Student: The target is caspase recruitment domain-containing protein 18: MADQLLRKKRRIFIHSVGAGTINALLDCLLEDEVISQEDMNKVRDENDTVMDKARVLIDLVTGKGPKSCCKFIKHLCEEDPQLASKMGLH

The starting binder is a nanobody, numbered sequentially along its chain: QVQLVESGGGLVQAGGSLRLSCAASGSTFIPFSMGWYRQAPGKQREVVATSRSNGITRYADSVKGRFTISRDNDKNTVDLQMNNLKPEDTADYYCRALVRQGGGQYTFYWGQGTQVTVSS

The two are predicted to dock like this:
């Protein structure tokens, strides 16, 4: 369920998210152990543009399954309510 | 290098209160996050509450309104006030610190745990 929702909203997220929100999401997801330090380094260090970082991040989380996607959506709603609203999440 | 010492666990009747305390020593950085996790017999460790150095707090749904986390960044301590305790809160409670190291790397540190038993 949550992974299907995130797949539907993938394009909006990638095209709308800012660097600050990506950094906040990385911290939240690491704290929750949804992503590893290696995952964080991949998103942060192996991608040049904000859009590429967003693409790698949302695809990484989606691949971890519905529970991880649920945590991602919860953190996104908390950290960037305007983007969450634009994505139809609240 | 970072050592966490928990205190305050014990036996309490349902409806009662306990205050857990955790002190972190040996870190040259203020931990990015400090928090409390619990593990009941036969179950996986789960988050109870976390507090970031900037004051952001988060709680598990099962403890919201009953537990309060507080943090002192100067002393690197984190406390958990547990009110209206229920038998299902019985668990080993662990303090965790998440320390942001140089180069953007994070390290997790765990305490040894303190037992909380809530009798009916």
């Amino acid at each position: 369920m949550a992974d299907q929702l995130l797949r539907k909203k993938r394009r909006i997220f990638i095209h709308s998210v800012g660097a600050g929100t990506i950094n906040a999401l990385l911290d939240c997801l690491l704290e929750d152990e949804v992503i590893s330090q290696e995952d964080m380094n991949k998103v942060r260090d192996e991608n040049d543009t904000v859009m590429d970082k967003a693409r790698v991040l949302i695809d990484l989380v989606t691949g971890k399954g519905p529970k991880s996607c649920c945590k991602f959506i919860k953190h996104l709603c908390e950290e960037d309510p305007q983007l969450a609203s634009k994505m139809g999440l609240h | 290098q970072v050592q966490l010492v928990e205190s305050g666990g014990g036996l309490v009747q349902a409806g009662g209160s306990l205050r857990l305390s955790c002190a972190a020593s040996g870190s040259t950085f203020i931990p990015f996050s400090m928090g409390w996790y619990r593990q009941a017999p036969g179950k996986q460790r789960e988050v109870v509450a976390t507090s970031r150095s900037n004051g952001i707090t988060r709680y598990a749904d099962s403890v919201k309104g009953r537990f309060t986390i507080s943090r002192d960044n100067d002393k690197n301590t984190v406390d958990l006030q547990m009110n209206n305790l229920k038998p299902e809160d019985t668990a080993d409670y662990y303090c965790r610190a998440l320390v942001r190291q140089g180069g953007g790397q994070y390290t997790f540190y765990w305490g040894q745990g303190t037992q909380v038993t809530v009798s009916s």

Tutor: Every structure and every binding effect we discuss is a computational prediction, not a measurement.

Student: What does F29Y, in the binder's CDR1, do?

Tutor: It is predicted to be neutral, so we keep the starting design. Neither Phe29 nor Tyr29 has a lasting contact with the target, leaving the added hydroxyl with no evident partner. Elsewhere, the binder's Arg100 loses its salt bridge to the target's Asp27 and lies near the target's Arg44, with no apparent net cost.

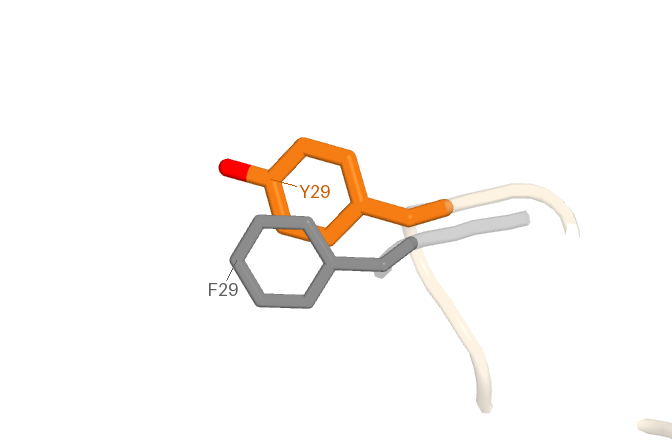
F29Y, with no target residue near enough to draw; close-ups show the old side chain in gray, the new in orange and target residues in blue. Throughout, dashed lines are the polar contacts of just the one model drawn; a bond that most other predictions lack is treated as absent in the text.

Student: How does R52E in CDR2 fare?

Tutor: It underperforms the starting design in silico by a wide margin and is dropped. The binder's Arg52 forms a salt bridge with the target's Glu31, whereas the mutant cannot be placed reliably on the target at all. Reversing the charge probably turns attraction into repulsion on this acidic surface.

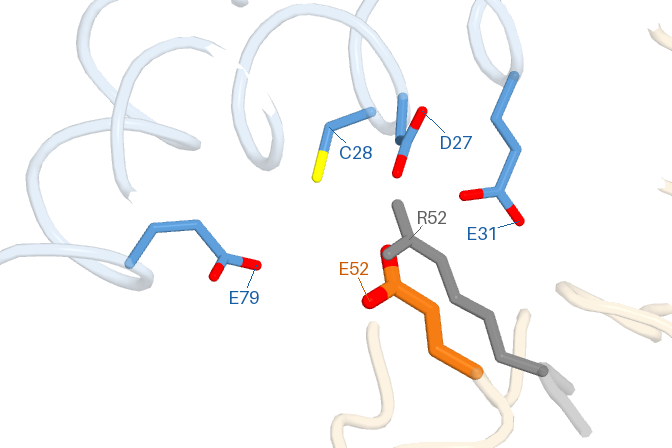
R52E with the target's Asp27, Cys28, Glu31 and Glu79.

Student: And R100Y, in CDR3?

Tutor: That mutant is inferior by the score, so Arg100 stays. The arginine pairs with the target's Asp27, while tyrosine finds no stable partner. The binder's Leu98 gains a contact with the target's Leu30, but this apparently does not make up for removing a positive charge near an acid.

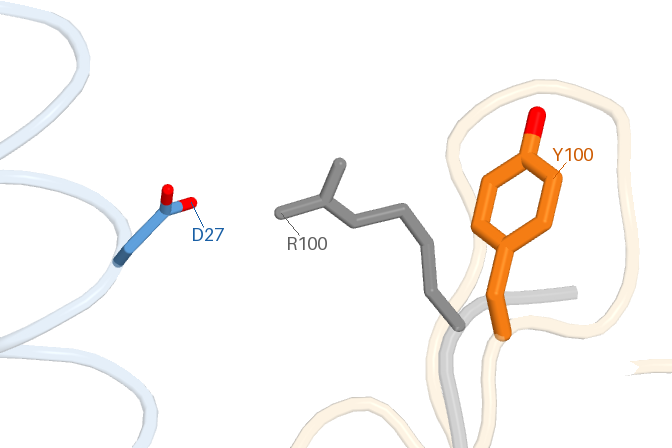
R100Y with the target's Asp27.

Student: What about R58Y in CDR2?

Tutor: It is predicted to bind more weakly than the starting design, which we retain. The binder's Arg58 makes salt bridges with the target's Glu78 and Glu79; Tyr58 only grazes the target's Lys74. The binder's Arg52 now rests against the target's Cys28, but the lost charge pairing likely matters more.

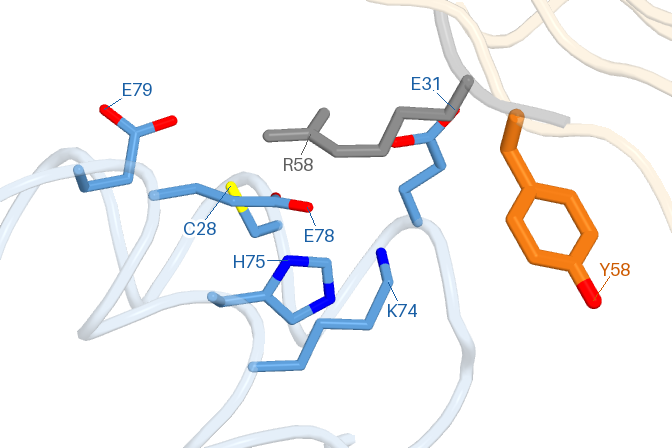
R58Y with target residues including Lys74, His75, Glu78 and Glu79.

Student: What happens with Q101Y in CDR3?

Tutor: This mutant outperforms the starting design in silico and becomes the best design so far. Neither Gln101 nor Tyr101 touches the target consistently, so the contacts do not explain the gain. An effect on the loop's shape is possible, but that is conjecture.

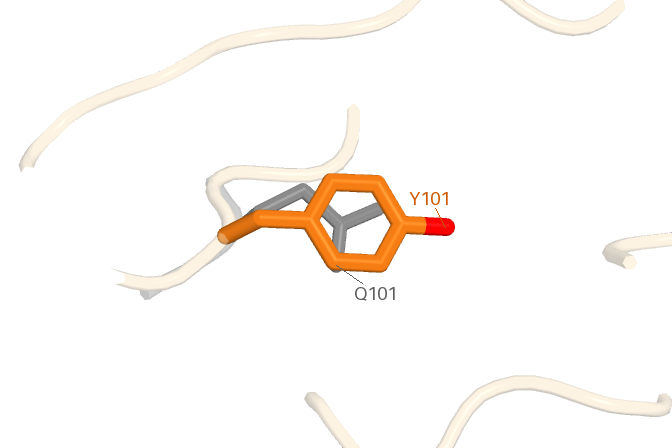
Q101Y, with no target residue close enough to show.

Student: With Tyr101 in place, what does Y106W in CDR3 do?

Tutor: It is predicted to be strongly deleterious and is set aside. The binder's Tyr106 hydrogen-bonds to the target's Asp27, lies against Leu30 and Met40, and bonds through its backbone to Gln37. Tryptophan keeps that packing and backbone bond, and adds packing on Gln37, but loses the bond to Asp27. Hydrogen bonds from the binder's Gly104 backbone to the target's Arg44, and from the binder's Gln105 to the target's Asn41, also disappear. The larger ring may displace its neighbors in the loop.

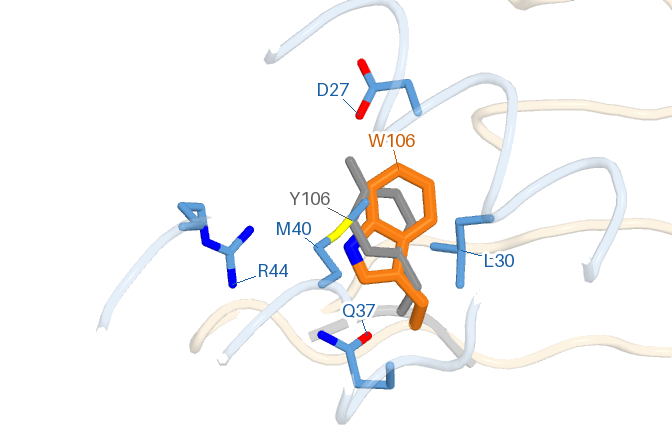
Y106W with the target's Asp27, Leu30, Gln37, Met40 and Arg44.

Student: How about L98M, also in CDR3?

Tutor: Tighter binding is predicted, so Met98 joins Tyr101 in the best design so far. The binder's Leu98 sits against the target's Glu31, and methionine keeps that contact while also reaching the target's Leu30. Its longer, unbranched side chain plausibly adapts better to this surface and covers more of the hydrophobic leucine.

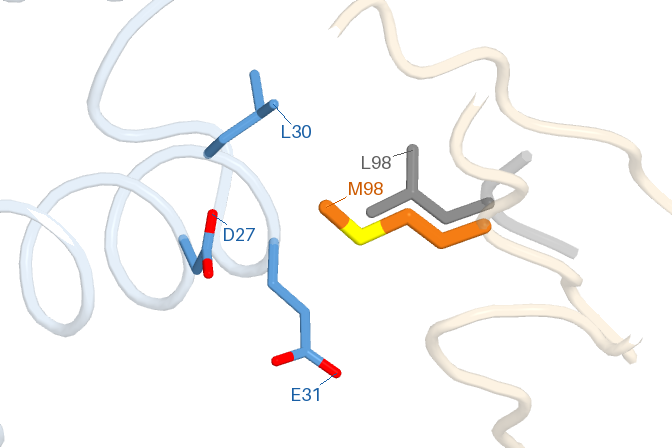
L98M with the target's Asp27, Leu30 and Glu31.

Student: What comes of Q105Y in the same loop?

Tutor: It is far inferior by the score to the best design so far, and Gln105 remains. The glutamine leans on the target's Gln37 and hydrogen-bonds to its Asn41. Tyrosine preserves only the packing, and the binder's Arg100 ends up near the like-charged Arg44 of the target. A flexible amide seems to meet Asn41 in a way that a rigid ring cannot.

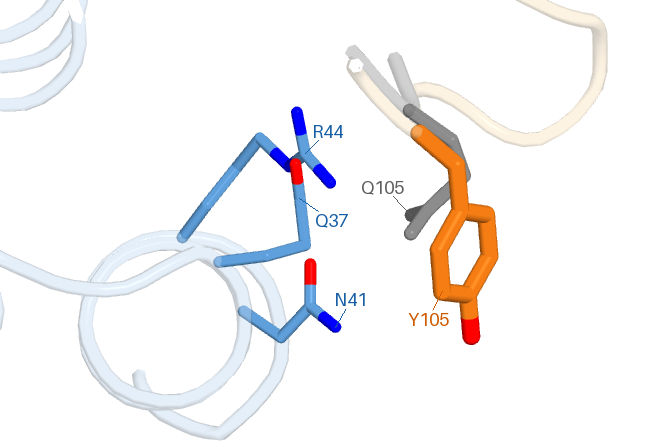
Q105Y with the target's Gln37, Asn41 and Arg44.

Student: And if we return to position 106 with Y106L?

Tutor: The mutant is predicted to bind much more weakly, so we keep Tyr106. Of tyrosine's contacts, leucine retains only the packing on the target's Leu30. The binder's Gly104 also loses its backbone bond to the target's Gln37, and Gln105 lets go of both Gln37 and Asn41. Contacts gained by the binder's Arg52 and Arg100, with the target's Cys28 and Asp27 respectively, do not compensate. Since both larger and smaller replacements do badly, tyrosine's shape and hydroxyl probably anchor this stretch of the loop.

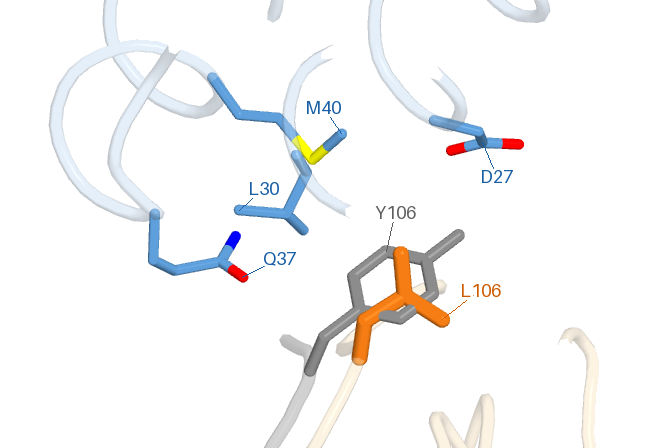
Y106L with the target's Asp27, Leu30, Gln37 and Met40.

Student: What is the prediction for S33D in CDR1?

Tutor: It underperforms badly in silico and is not carried forward. The binder's Ser33 hydrogen-bonds to the target's Glu31, and with aspartate there, no trustworthy binding arrangement emerges. A hydroxyl can donate a hydrogen bond to glutamate, whereas another carboxylate would be expected to repel it. As with R52E, the substitution brings negative charge close to Glu31.

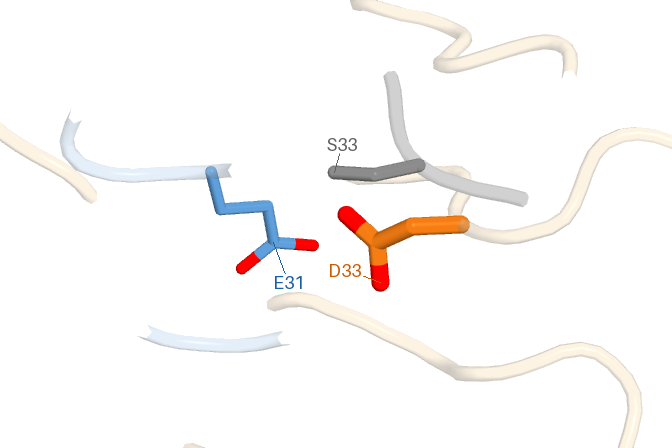
S33D with the target's Glu31.

Student: How does R58H in CDR2 compare?

Tutor: The substitution is predicted to be deleterious, leaving the best design so far unchanged. In that design, the binder's Arg58 rests on the target's His75 and forms a salt bridge with Glu78. Histidine merely brushes the target's Lys74, as tyrosine did. Both rings lack arginine's reach and dependable positive charge, which suggests that these are what the position needs.

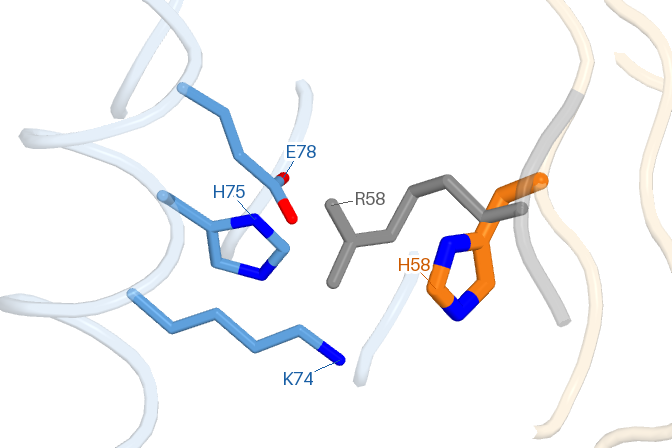
R58H with the target's Lys74, His75 and Glu78.

Student: What about F32L in CDR1?

Tutor: Much weaker binding is predicted, and Phe32 is kept. Both side chains lie against the target's Asp27, so the visible differences are elsewhere. The binder's Met98 loses the target's Leu30, and its Gln105 loses Gln37 and Asn41, although its Tyr106 and Phe108 gain packing on the target's Asp27 and Glu31 respectively. The aromatic ring may help hold CDR3 in position.

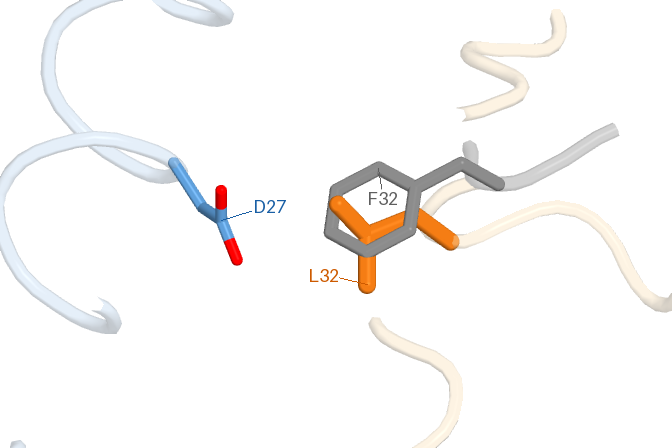
F32L with the target's Asp27.

Student: And R96K, at the base of CDR3?

Tutor: By the score it is greatly inferior, so Arg96 stays. Yet lysine, like arginine, hydrogen-bonds to the backbone of the target's Glu31 and forms a salt bridge with Glu33. The only other change is that the binder's framework Lys64 is no longer near the target's Lys74, which should hardly hurt. The contacts leave this result unexplained, though arginine's broad, flat charged group may offer better bonding geometry.

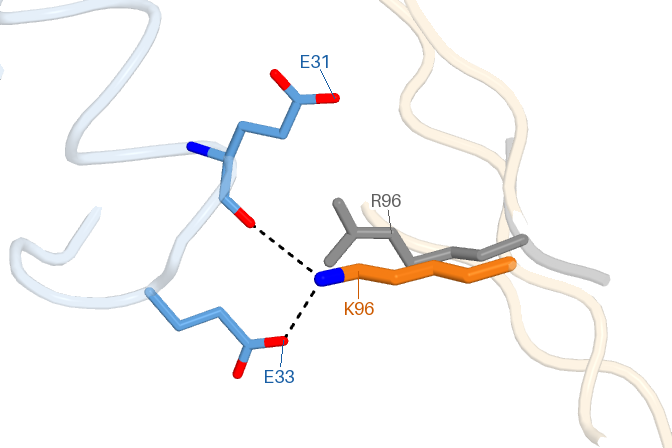
R96K with the target's Glu31 and Glu33.

Student: What does G104Y in CDR3 give?

Tutor: It is predicted to be beneficial, and the best design so far now carries Met98, Tyr101 and Tyr104. The binder's Gly104 uses its backbone to hydrogen-bond to the target's Gln37 and Arg44. Tyrosine keeps the bond to Gln37 and trades the other for packing against Arg44, while the binder's Thr50 gains contact with the target's Glu31. Aromatic rings often lie favorably against arginine, which could account for the gain.

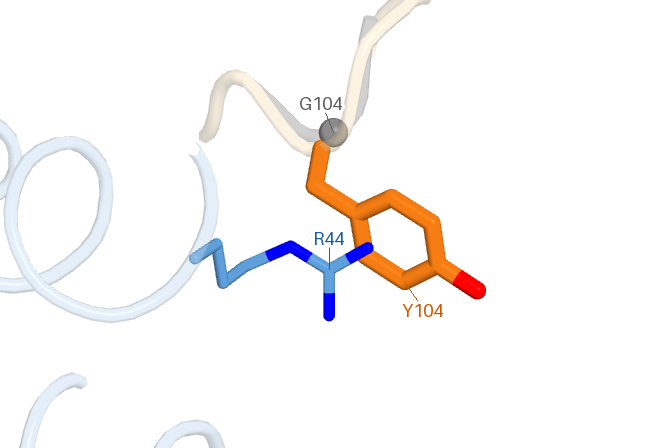
G104Y with the target's Arg44.

Student: What is the effect of S53N in CDR2?

Tutor: It performs about the same in silico as the best design so far, so Ser53 is retained. Neither serine nor asparagine makes a persistent contact with the target. Exchanging small polar side chains at such a position apparently matters little.

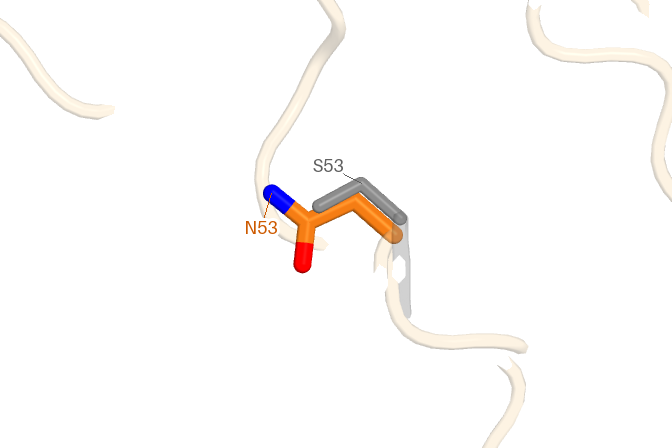
S53N, with no target residue within drawing range.

Student: And Y104S in CDR3?

Tutor: That mutant underperforms the best design so far by a large margin in silico, and Tyr104 stays. Serine keeps the backbone bond to the target's Gln37, still touches Arg44 and even adds a hydrogen bond to it, while the binder's Thr50 loses the target's Glu31. Both glycine and serine hydrogen-bond to Arg44 yet trail tyrosine, suggesting that a broad ring is worth more here than that bond.

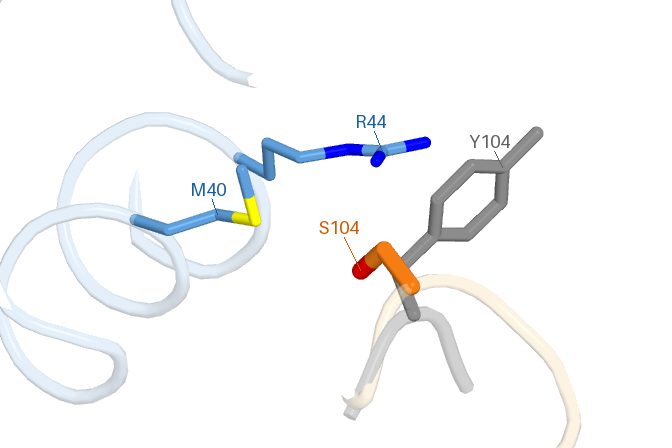
Y104S with the target's Met40 and Arg44.

Student: Which design is best overall?

Tutor: The one combining L98M, Q101Y and G104Y. It is far superior to the starting design by the score, and its interface is predicted with confidence.

Its sequence is: QVQLVESGGGLVQAGGSLRLSCAASGSTFIPFSMGWYRQAPGKQREVVATSRSNGITRYADSVKGRFTISRDNDKNTVDLQMNNLKPEDTADYYCRAMVRYGGYQYTFYWGQGTQVTVSS

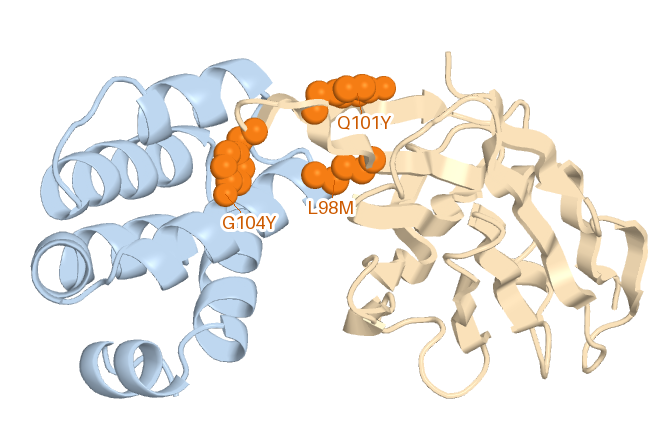
The whole final complex, with the target in pale blue, the binder in pale orange and side chains that differ from the start as orange spheres.

Student: So what does this target want from a binder?

Tutor: The predictions favor positive charges and hydrogen-bond donors facing its acidic, largely helical surface. That means binder arginines at 52 for the target's Glu31, at 58 for Glu78 and Glu79, at 96 for Glu33 and the Glu31 backbone, and at 100 for Asp27. A small donor, the binder's Ser33, also suits Glu31.

They also favor closely fitted packing. The binder's Tyr106 covers the target's Leu30 and Met40 while bonding to Asp27 and Gln37. Around it, the preferred binder residues are a flexible Met98 against the target's Leu30 and Glu31, an aromatic Tyr104 against Arg44, an amide-bearing Gln105 for Asn41, and Phe32 against Asp27. The binder's Tyr101 is favored without an evident contact, while positions 29 and 53 tolerate the conservative substitutions tried.

The predictions argue against acidic residues near the target's Glu31, uncharged rings in place of the binder's Arg58 or Arg100, and a small side chain at 104. They also disfavor tyrosine at 105 and seemingly mild exchanges at key positions: leucine at 32, lysine at 96, and tryptophan or leucine at 106.